Mutating an antibody Fv against the S4 domain of pseudouridine synthase A

The target is the S4 RNA-binding domain of ribosomal small subunit pseudouridine synthase A from Vibrio cholerae serotype O1.

Target (residues unprefixed): MRLDKFLCDALGTTRKEATQLLKSGEVTVDDVVQKSGAFKLKETSCVEWQGREITLHGPRYIMMHKP

Starting Fv (heavy chain H: and light chain L:, each numbered sequentially): VH: EVQLVESGGGLVQPGGSLRLSCAASGFTSSIYFMHWVRQAPGKGLEWVASIFVPLSLTSYADSVKGRFTISADTSKNTAYLQMNSLRAEDTAVYYCARKELSDDPDSLVPLGLAYWGQGTLVTVSS VL: DIQMTQSPSSLSASVGDRVTITCRASQSISYNLAWYQQKPGKAPKLLIYSASILQSGVPSRFSGSRSGTDFTLTISSLQPEDFATYYCQQLYRLYTFGQGTKVEIK

Backbone model:
Amino acid sequence: MRLDKFLCDALGTTRKEATQLLKSGEVTVDDVVQKSGAFKLKETSCVEWQGREITLHGPRYIMMHKP
Amino acid sequence: EVQLVESGGGLVQPGGSLRLSCAASGFTSSIYFMHWVRQAPGKGLEWVASIFVPLSLTSYADSVKGRFTISADTSKNTAYLQMNSLRAEDTAVYYCARKELSDDPDSLVPLGLAYWGQGTLVTVSS
Amino acid sequence: DIQMTQSPSSLSASVGDRVTITCRASQSISYNLAWYQQKPGKAPKLLIYSASILQSGVPSRFSGSRSGTDFTLTISSLQPEDFATYYCQQLYRLYTFGQGTKVEIK
């Protein structure tokens, strides 16, 4: 799955908003900053914003992520 | 041409509440980060809170979680910091700062806080 | 949380000196580091972003570098207007500042 599609689905964003969030440099995949929406996620990929894991099941899991 | 102006600072008793405002003018992007950064007298900078606009993605420093709430009103180009349960250690100059993003896919976006207001003083004292 | 350890806490220098200020992150933060200058009574001013990229309008005597979790701000030839306090900030996970470095006239 493309990273930008993943953010749109997980966060309920537009494609433009997802692209701008990625350009900000604040999203990581497996602790590596990813700025490209075309980046291909693996099933094991961990997508984070501000140390909070983003999942397709919504923000509830993100809020339980450790500090 | 671009400007950030904080307001709402003042003297408040411990346990009290105060709402800070950050009015923005001259900015053209609809997608941006707003931050609150504070500085106690004679001390260093401390990040307080941030919001990614137009999404309601917020983050807070541990020292203010549960007491402070950052928000934005895009129709007024204004960000807010609602401060509750104030303590003496919250005494500081509060700056708002902005990281503006661009719709241009080729533009370089600074990974830092390029725009700052001049600050508003909050004093928490009996 | 990510701690930013800035050193030295203060230094004295003369006009024309080469000045080096260091920040160490408590974990990897990639290139997500900014440097700021602050003069008394003024808001901070962004100098360097993404560890090494000079902000528009900042003199070329300022430079930044990264080696692992160690980040360095260098002023190649100190000018009278450079006496100020300097802060690093990580923007990888939250937005933690270092404690600052005051650069004073010798």
């Amino acid at each position: 799955m493309r990273l930008d599609k993943f953010l749109c689905d997980a966060l309920g964003t537009t494609r433009k908003e997802a692209t701008q969030l990625l350009k900000s440099g604040e999203v990581t995949v497996d602790d590596v900053v990813q700025k490209s929406g075309a980046f291909k996620l693996k099933e094991t990929s961990c997508v984070e914003w501000q140390g909070r894991e983003i999942t397709l099941h919504g923000p509830r899991y993100i809020m339980m992520h450790k500090p | 041409e671009v400007q950030l102006v904080e307001s709402g600072g003042g003297l408040v008793q411990p346990g009290g509440s105060l709402r800070l405002s950050c009015a923005a003018s001259g900015f053209t992007s609809s997608i941006y980060f707003m931050h609150w950064v504070r500085q106690a007298p004679g001390k260093g900078l401390e990040w307080v809170a941030s919001i990614f606009v137009p999404l309601s993605l917020t983050s807070y420093a541990d020292s203010v979680k549960g007491r402070f709430t950052i928000s934005a009103d895009t129709s007024k180009n204004t960000a807010y910091l609602q401060m509750n349960s104030l303590r003496a250690e919250d005494t500081a100059v509060y700056y708002c700062a902005r990281k503006e993003l661009s719709d241009d896919p080729d533009s370089l976006v600074p990974l830092g806080l390029a725009y700052w207001g001049q600050g508003t003083l909050v004093t928490v004292s009996s | 949380d990510i701690q930013m350890t800035q050193s030295p806490s203060s230094l004295s220098a003369s006009v024309g000196d080469r000045v080096t200020i260091t920040c160490r992150a408590s974990q990897s933060i990639s290139y997500n580091l900014a440097w700021y200058q602050q003069k008394p009574g003024k808001a901070p001013k962004l100098l360097i972003y993404s560890a090494s990229i000079l902000q528009s309008g900042v003199p070329s005597r300022f430079s930044g570098s990264r080696s692992g979790t160690d980040f360095t701000l260098t002023i190649s030839s100190l000018q009278p207007e450079d006496f100020a306090t300097y802060y690093c900030q990580q923007l990888y996970r939250l937005y933690t500042f270092g404690q600052g470095t005051k650069v004073e006239i010798k």

All structures here are predicted, and the binding outcomes are computed from them rather than measured.

The first mutant is L:R93Y, in CDR-L3, where the arginine rests against G51. Our model estimates that it diminishes binding. The tyrosine touches Q50 and G51, but neighbouring L:Y92 trades its hydrogen bond to the D31 backbone for one to Q50, and H:K99 stops packing against S24. The ring may be unsettling the contacts around it.

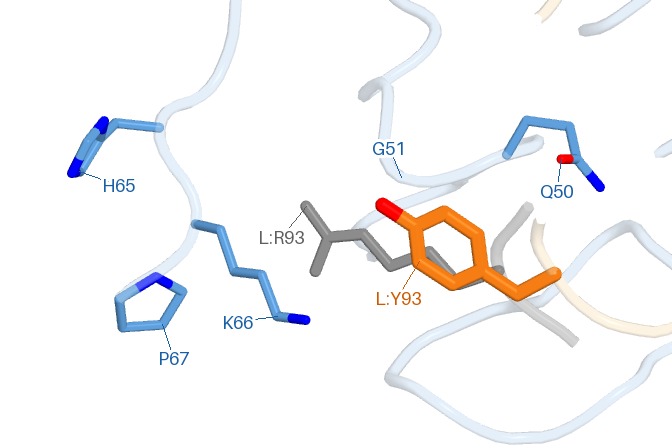
L:R93Y near Q50 and G51, with the old side chain gray, the new one orange and target residues blue. In every panel, a dashed line is a polar contact in that particular model; the discussion ignores those that don't recur across predictions.

H:V109Q replaces a CDR-H3 valine that leans on K23. The predicted interaction is undisturbed. Glutamine keeps that contact and adds a hydrogen bond to Q20, which perhaps only repays the cost of shedding water. The valine stays.

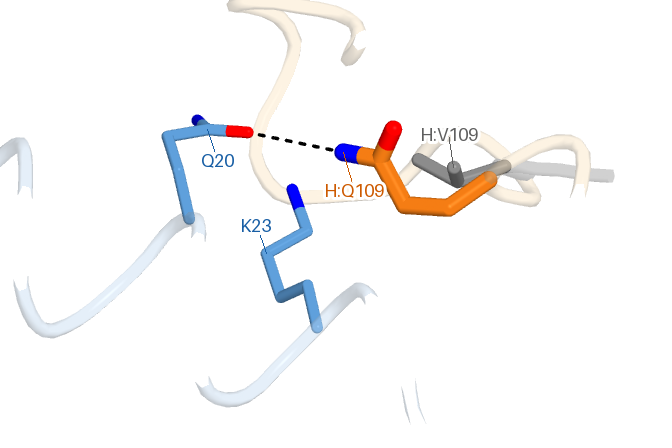
H:V109Q with Q20 and K23.

The next mutant pairs H:L55F, at a CDR-H2 leucine touching T13, with L:Y95H, at a CDR-L3 tyrosine that packs against and hydrogen-bonds to E26 and Q50. The takeaway is that predicted binding deteriorates sharply. The complex cannot be modelled reliably, so there are no new contacts to read, and neither mutation can be singled out.

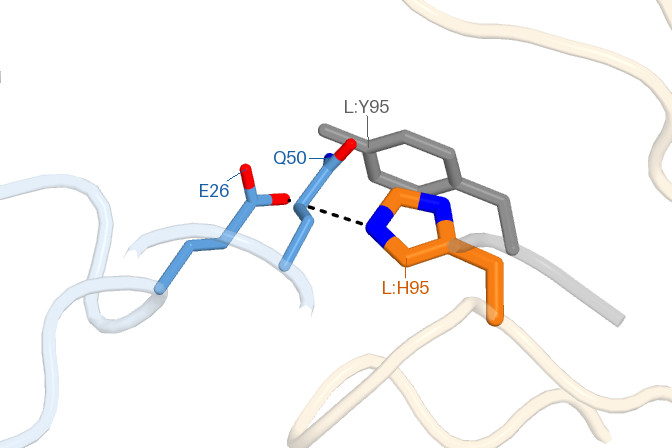
L:Y95H with E26 and Q50.

H:L111N changes a CDR-H3 leucine lying against S24. Introducing it leaves the predicted affinity about the same. Asparagine hydrogen-bonds to the S24 backbone and H:S59 meets Q50, while the H:K99 packing on S24 and the L:Y92 bond to D31 go. Gains and losses seem to cancel, and the leucine is retained.

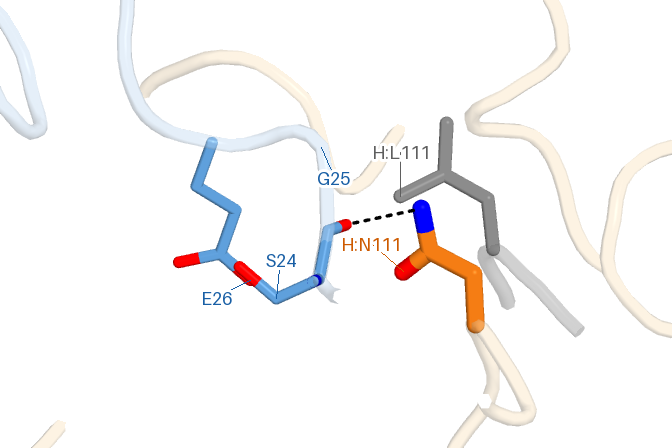
H:L111N beside S24, G25 and E26.

H:D104F replaces a CDR-H3 aspartate whose backbone hydrogen-bonds to K23. The prediction places it above the current lead, still the starting Fv, and it is carried forward. Phenylalanine makes the same backbone bond and nothing new, so the contacts do not explain the gain.

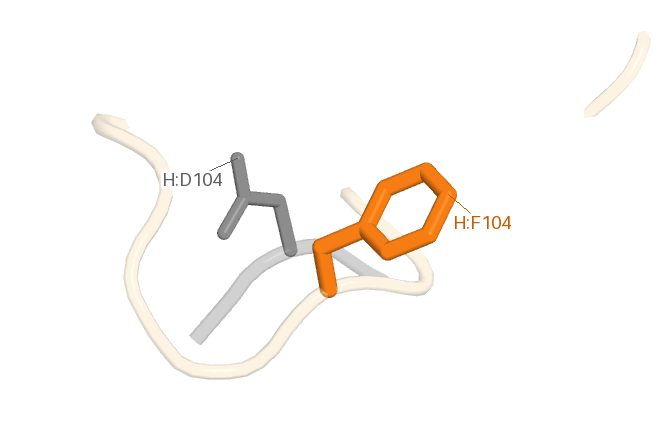
H:D104F, with no target residue close enough to draw.

H:L101D puts a carboxylate where a CDR-H3 leucine packs against Q20. When it is introduced, the modelled complex is much weaker. Aspartate finds no lasting partner, and although H:F33 and H:F52 gain packing, H:K99 and L:N32 lose their hydrogen bonds to the backbone of S24 and G25, respectively. A charge is probably hard to accommodate against this part of the target helix.

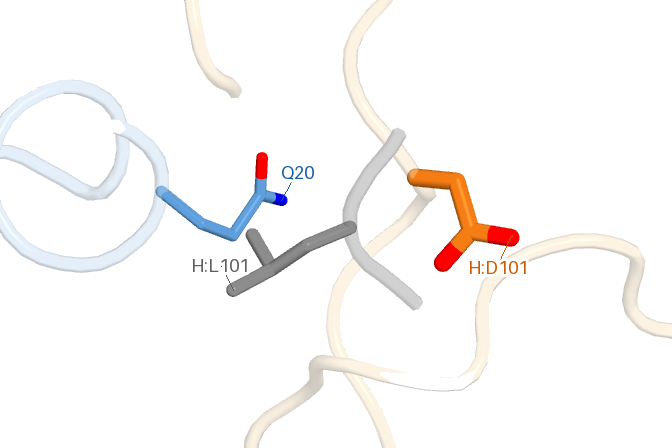
H:L101D with Q20.

H:S59G, at a CDR-H2 serine that grazes W49, comes together with L:Y95W, at the tyrosine holding E26 and Q50. Our model estimates that the pair diminishes binding. Glycine only skims W49 and Q50, and tryptophan touches E26 without either hydrogen bond. The Fv shifts, gaining aromatic packing but losing contacts with Q20, G25 and R52. The larger ring may be responsible, though the glycine could contribute.

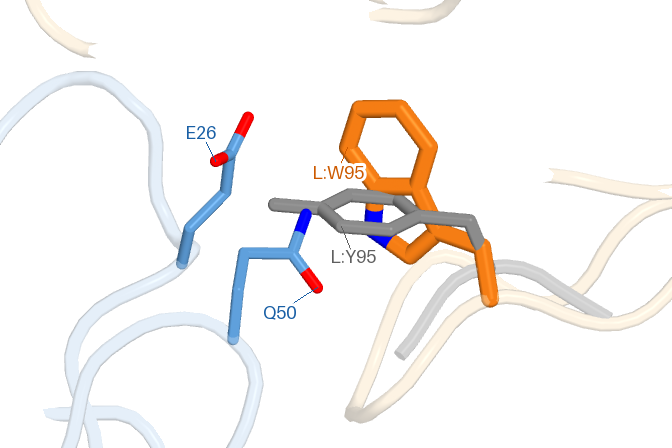
L:Y95W with E26 and Q50, the old binder superimposed on the new pose.

L:L91F enlarges a CDR-L3 leucine that just brushes E26 and Q50. With this mutation the predicted interaction is reinforced, and the mutant becomes the current lead. L:F91 hydrogen-bonds to Q50 through its backbone, so the ring plausibly helps indirectly, by positioning the loop.

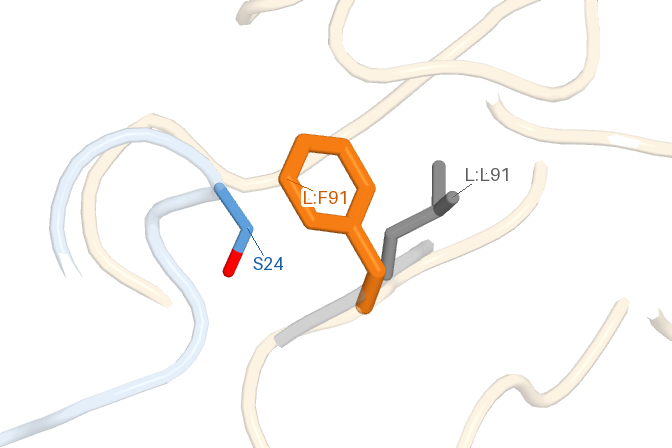
L:L91F with S24.

L:Y92M replaces the adjacent tyrosine, which covers T28 and V33 and hydrogen-bonds to the D31 backbone. Here predicted binding holds steady, and the current lead is unchanged. Methionine keeps only the V33 contact, suggesting that the others contribute little.

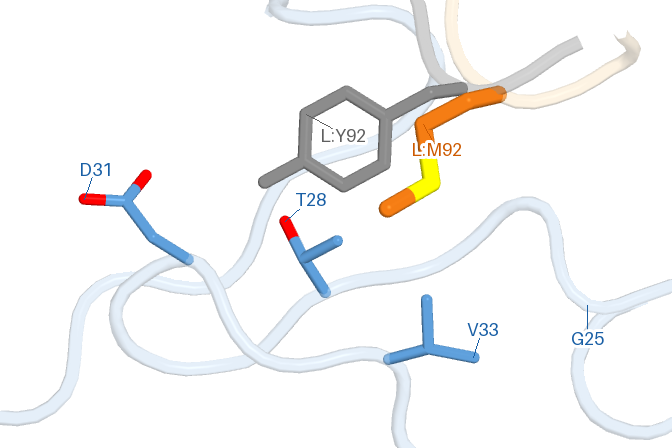
L:Y92M among G25, T28, D31 and V33.

H:L55Q changes the leucine on T13, and L:L94I accompanies it at a CDR-L3 residue whose backbone bonds to Q50. Introducing both greatly lowers the predicted affinity. Glutamine keeps T13 and hydrogen-bonds to E17, while isoleucine merely packs against Q50. H:F33 and H:S59 gain contacts, but CDR-H3 loses packing on S24 and a backbone bond to K23. That loosening may explain the drop, and either mutation could cause it.

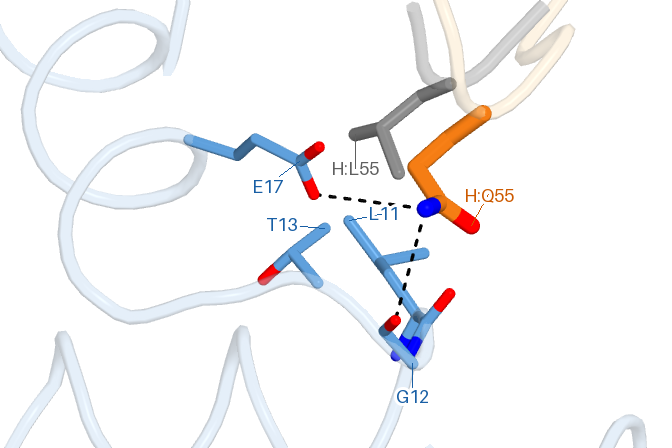
H:L55Q with L11, G12, T13 and E17.

H:L55I alters the same leucine on T13, this time with H:L108G, at a CDR-H3 position that makes no persistent target contact. The prediction puts this mutant above the current lead, and both mutations are kept. Isoleucine reaches L11 as well as T13, H:F33 gains packing against L21 and W49, and the glycine stays off the target. A better hydrophobic fit is a reasonable guess, but its effect cannot be separated from that of a more flexible CDR-H3.

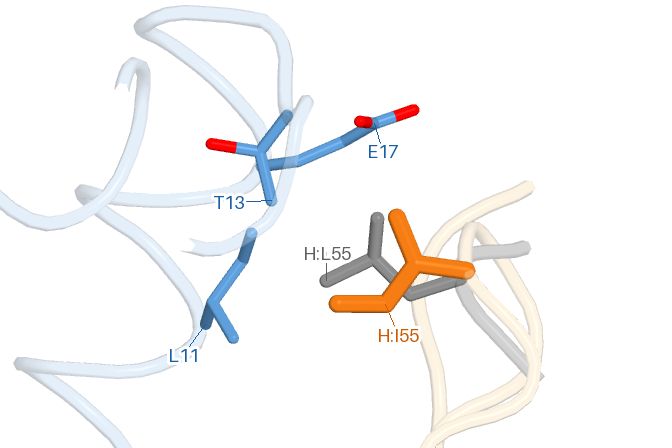
H:L55I with L11, T13 and E17.

H:D103W replaces the CDR-H3 aspartate that forms a salt bridge with K16. With tryptophan there, the modelled complex is much weaker. The indole only grazes Q20 and K23, apparently a poor exchange for the charge pair.

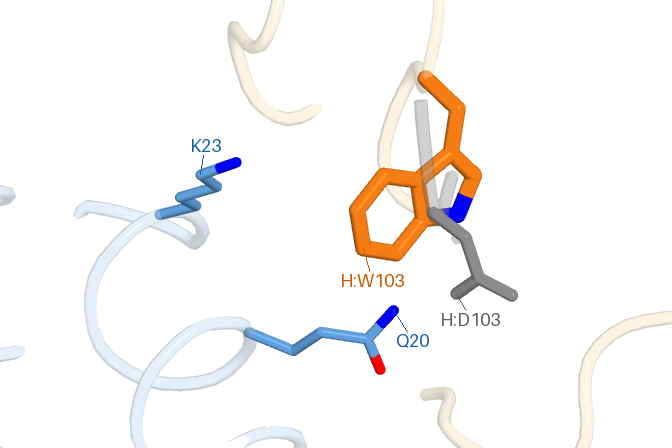
H:D103W with Q20 and K23, the old binder superimposed on the new pose.

L:R93F returns to the arginine against G51. Our model estimates a large loss of binding. No dependable binding geometry emerges, so the contacts offer no explanation. Taken with the tyrosine, it suggests that this position prefers a flexible or positively charged side chain to a ring.

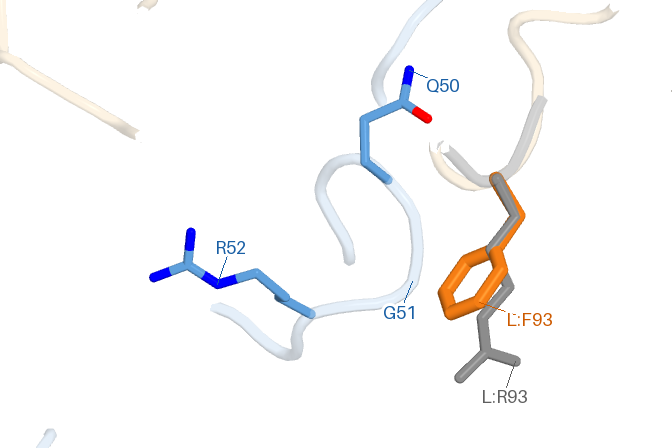
L:R93F with Q50, G51 and R52, the mutant superimposed on the earlier design's pose.

H:I31Q changes a CDR-H1 isoleucine lying across K16, E17 and Q20, and H:I55T changes the one on L11 and T13. Due to this pair, the predicted interaction is severely undermined. Glutamine keeps the same neighbours, but threonine leaves L11 and T13 for E17. H:P54 loses E17 and H:F33 loses W49, while L:R93 picks up Q50. Reduced nonpolar packing is the likely cost, though neither mutation is tested alone.

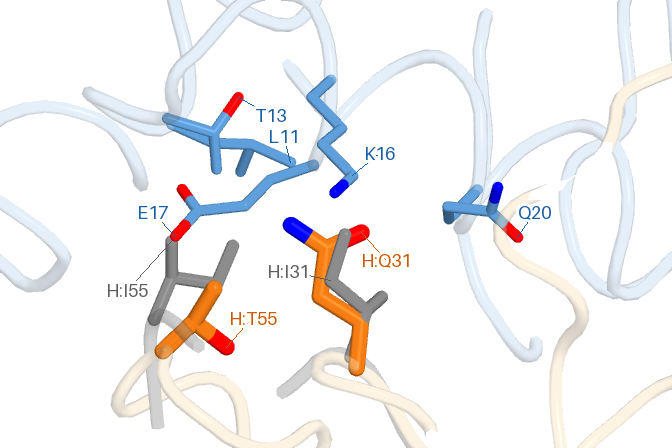
H:I31Q and H:I55T with L11, T13, K16, E17 and Q20.

H:L101V and H:L111F change two CDR-H3 leucines that touch S24 in the current lead, the former also touching Q20. The upshot is that predicted binding deteriorates badly. Both keep their partners, with valine adding K23 and phenylalanine adding G25, so the contacts do not account for it. The new shapes may simply fit less well.

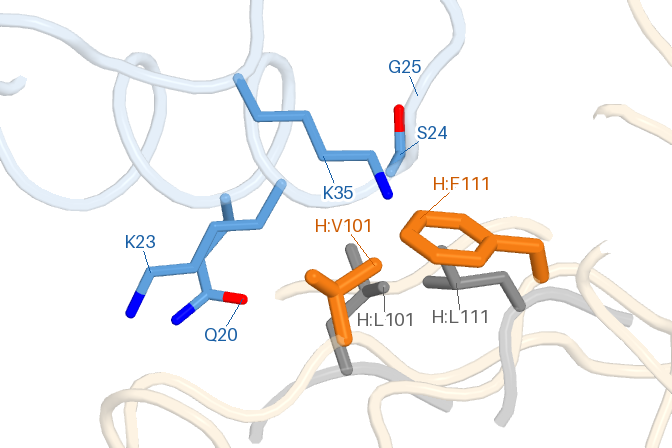
H:L101V and H:L111F with Q20, K23, S24, G25 and K35.

L:Y95V shortens the tyrosine that now hydrogen-bonds to E26 and packs against E26 and Q50. Introducing it lowers the predicted affinity. Valine hardly reaches Q50, and L:F91 and L:L94 lose their backbone bonds to that residue, although H:S59 gains a hydrogen bond to it. The tyrosine probably both engages E26 and braces CDR-L3.

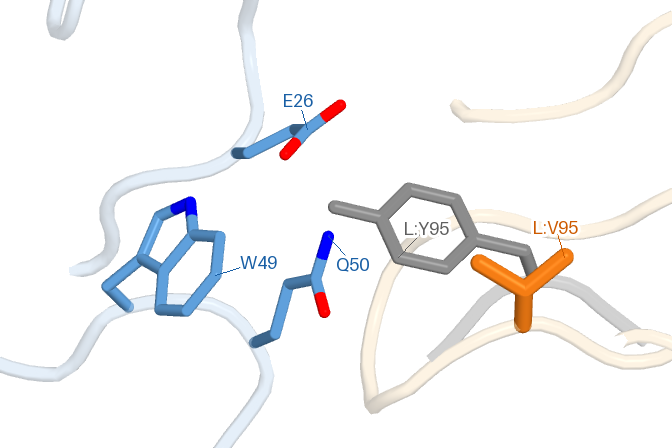
L:Y95V with E26, W49 and Q50.

H:F104D restores the original aspartate, at a point where the phenylalanine has no stable target contact. The prediction places it level with the current lead, so phenylalanine stays. Aspartate makes no stable contact either, and a salt bridge appears between L:R93 and E48. The earlier advantage of phenylalanine may depend on the surrounding sequence, or be offset here by that bridge.

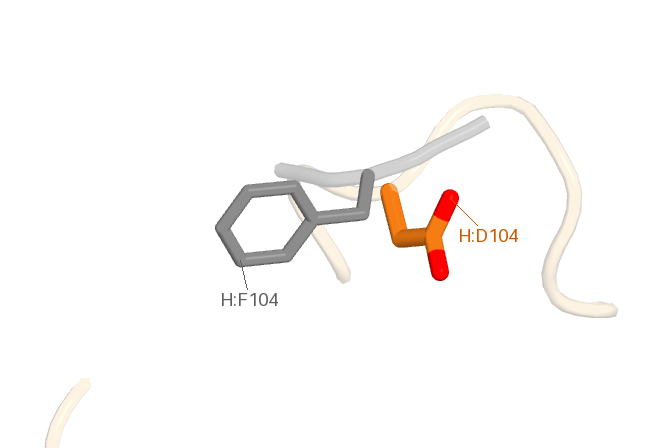
H:F104D, with no target residue near enough to show.

The best design overall carries H:L55I, H:D104F, H:L108G and L:L91F. It is predicted to bind far better than the starting Fv, with a confidently modelled interface.

Final Fv: VH: EVQLVESGGGLVQPGGSLRLSCAASGFTSSIYFMHWVRQAPGKGLEWVASIFVPISLTSYADSVKGRFTISADTSKNTAYLQMNSLRAEDTAVYYCARKELSDFPDSGVPLGLAYWGQGTLVTVSS VL: DIQMTQSPSSLSASVGDRVTITCRASQSISYNLAWYQQKPGKAPKLLIYSASILQSGVPSRFSGSRSGTDFTLTISSLQPEDFATYYCQQFYRLYTFGQGTKVEIK

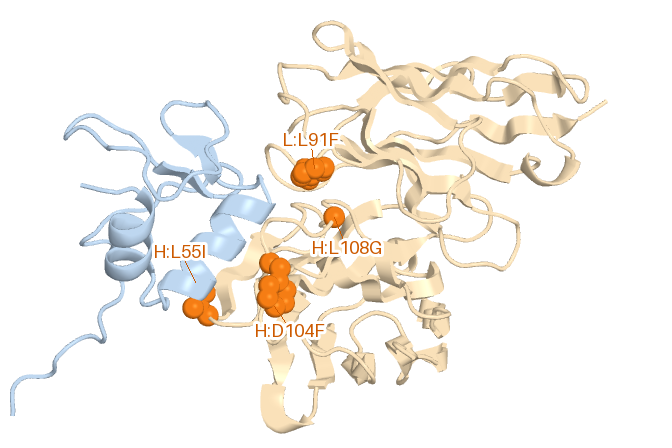
The final complex, with the target pale blue, the binder pale orange and the side chains that differ from the start as orange spheres.

Against this target, the predictions favor nonpolar heavy-chain packing with well-placed charges alongside. H:I31 lies along K16, E17 and Q20, the rings of H:F33 and H:F52 cover L21, and H:F33 and H:L57 meet W49. Leucine suits H:101, against Q20 and S24. Isoleucine looks best at H:55, against L11 and T13, though every change there comes with a second mutation. H:D103 supplies the acid for K16, while H:K99, never varied, pairs with E26.

On the light chain, they favor a CDR-L3 that offers its backbone to Q50, with phenylalanine at L:91, arginine at L:93 and tyrosine at L:95 bonding to E26. There is some latitude at L:92, H:104 and H:109, and H:111 accepts asparagine.

They disfavor an acid at H:101, tryptophan in place of the H:D103 salt bridge, aromatic rings at L:93 and every replacement tried for L:Y95. Making H:31 and H:55 polar together also fares poorly, as does shrinking H:101 while enlarging H:111. An extra contact or hydrogen bond does not by itself mean tighter predicted binding.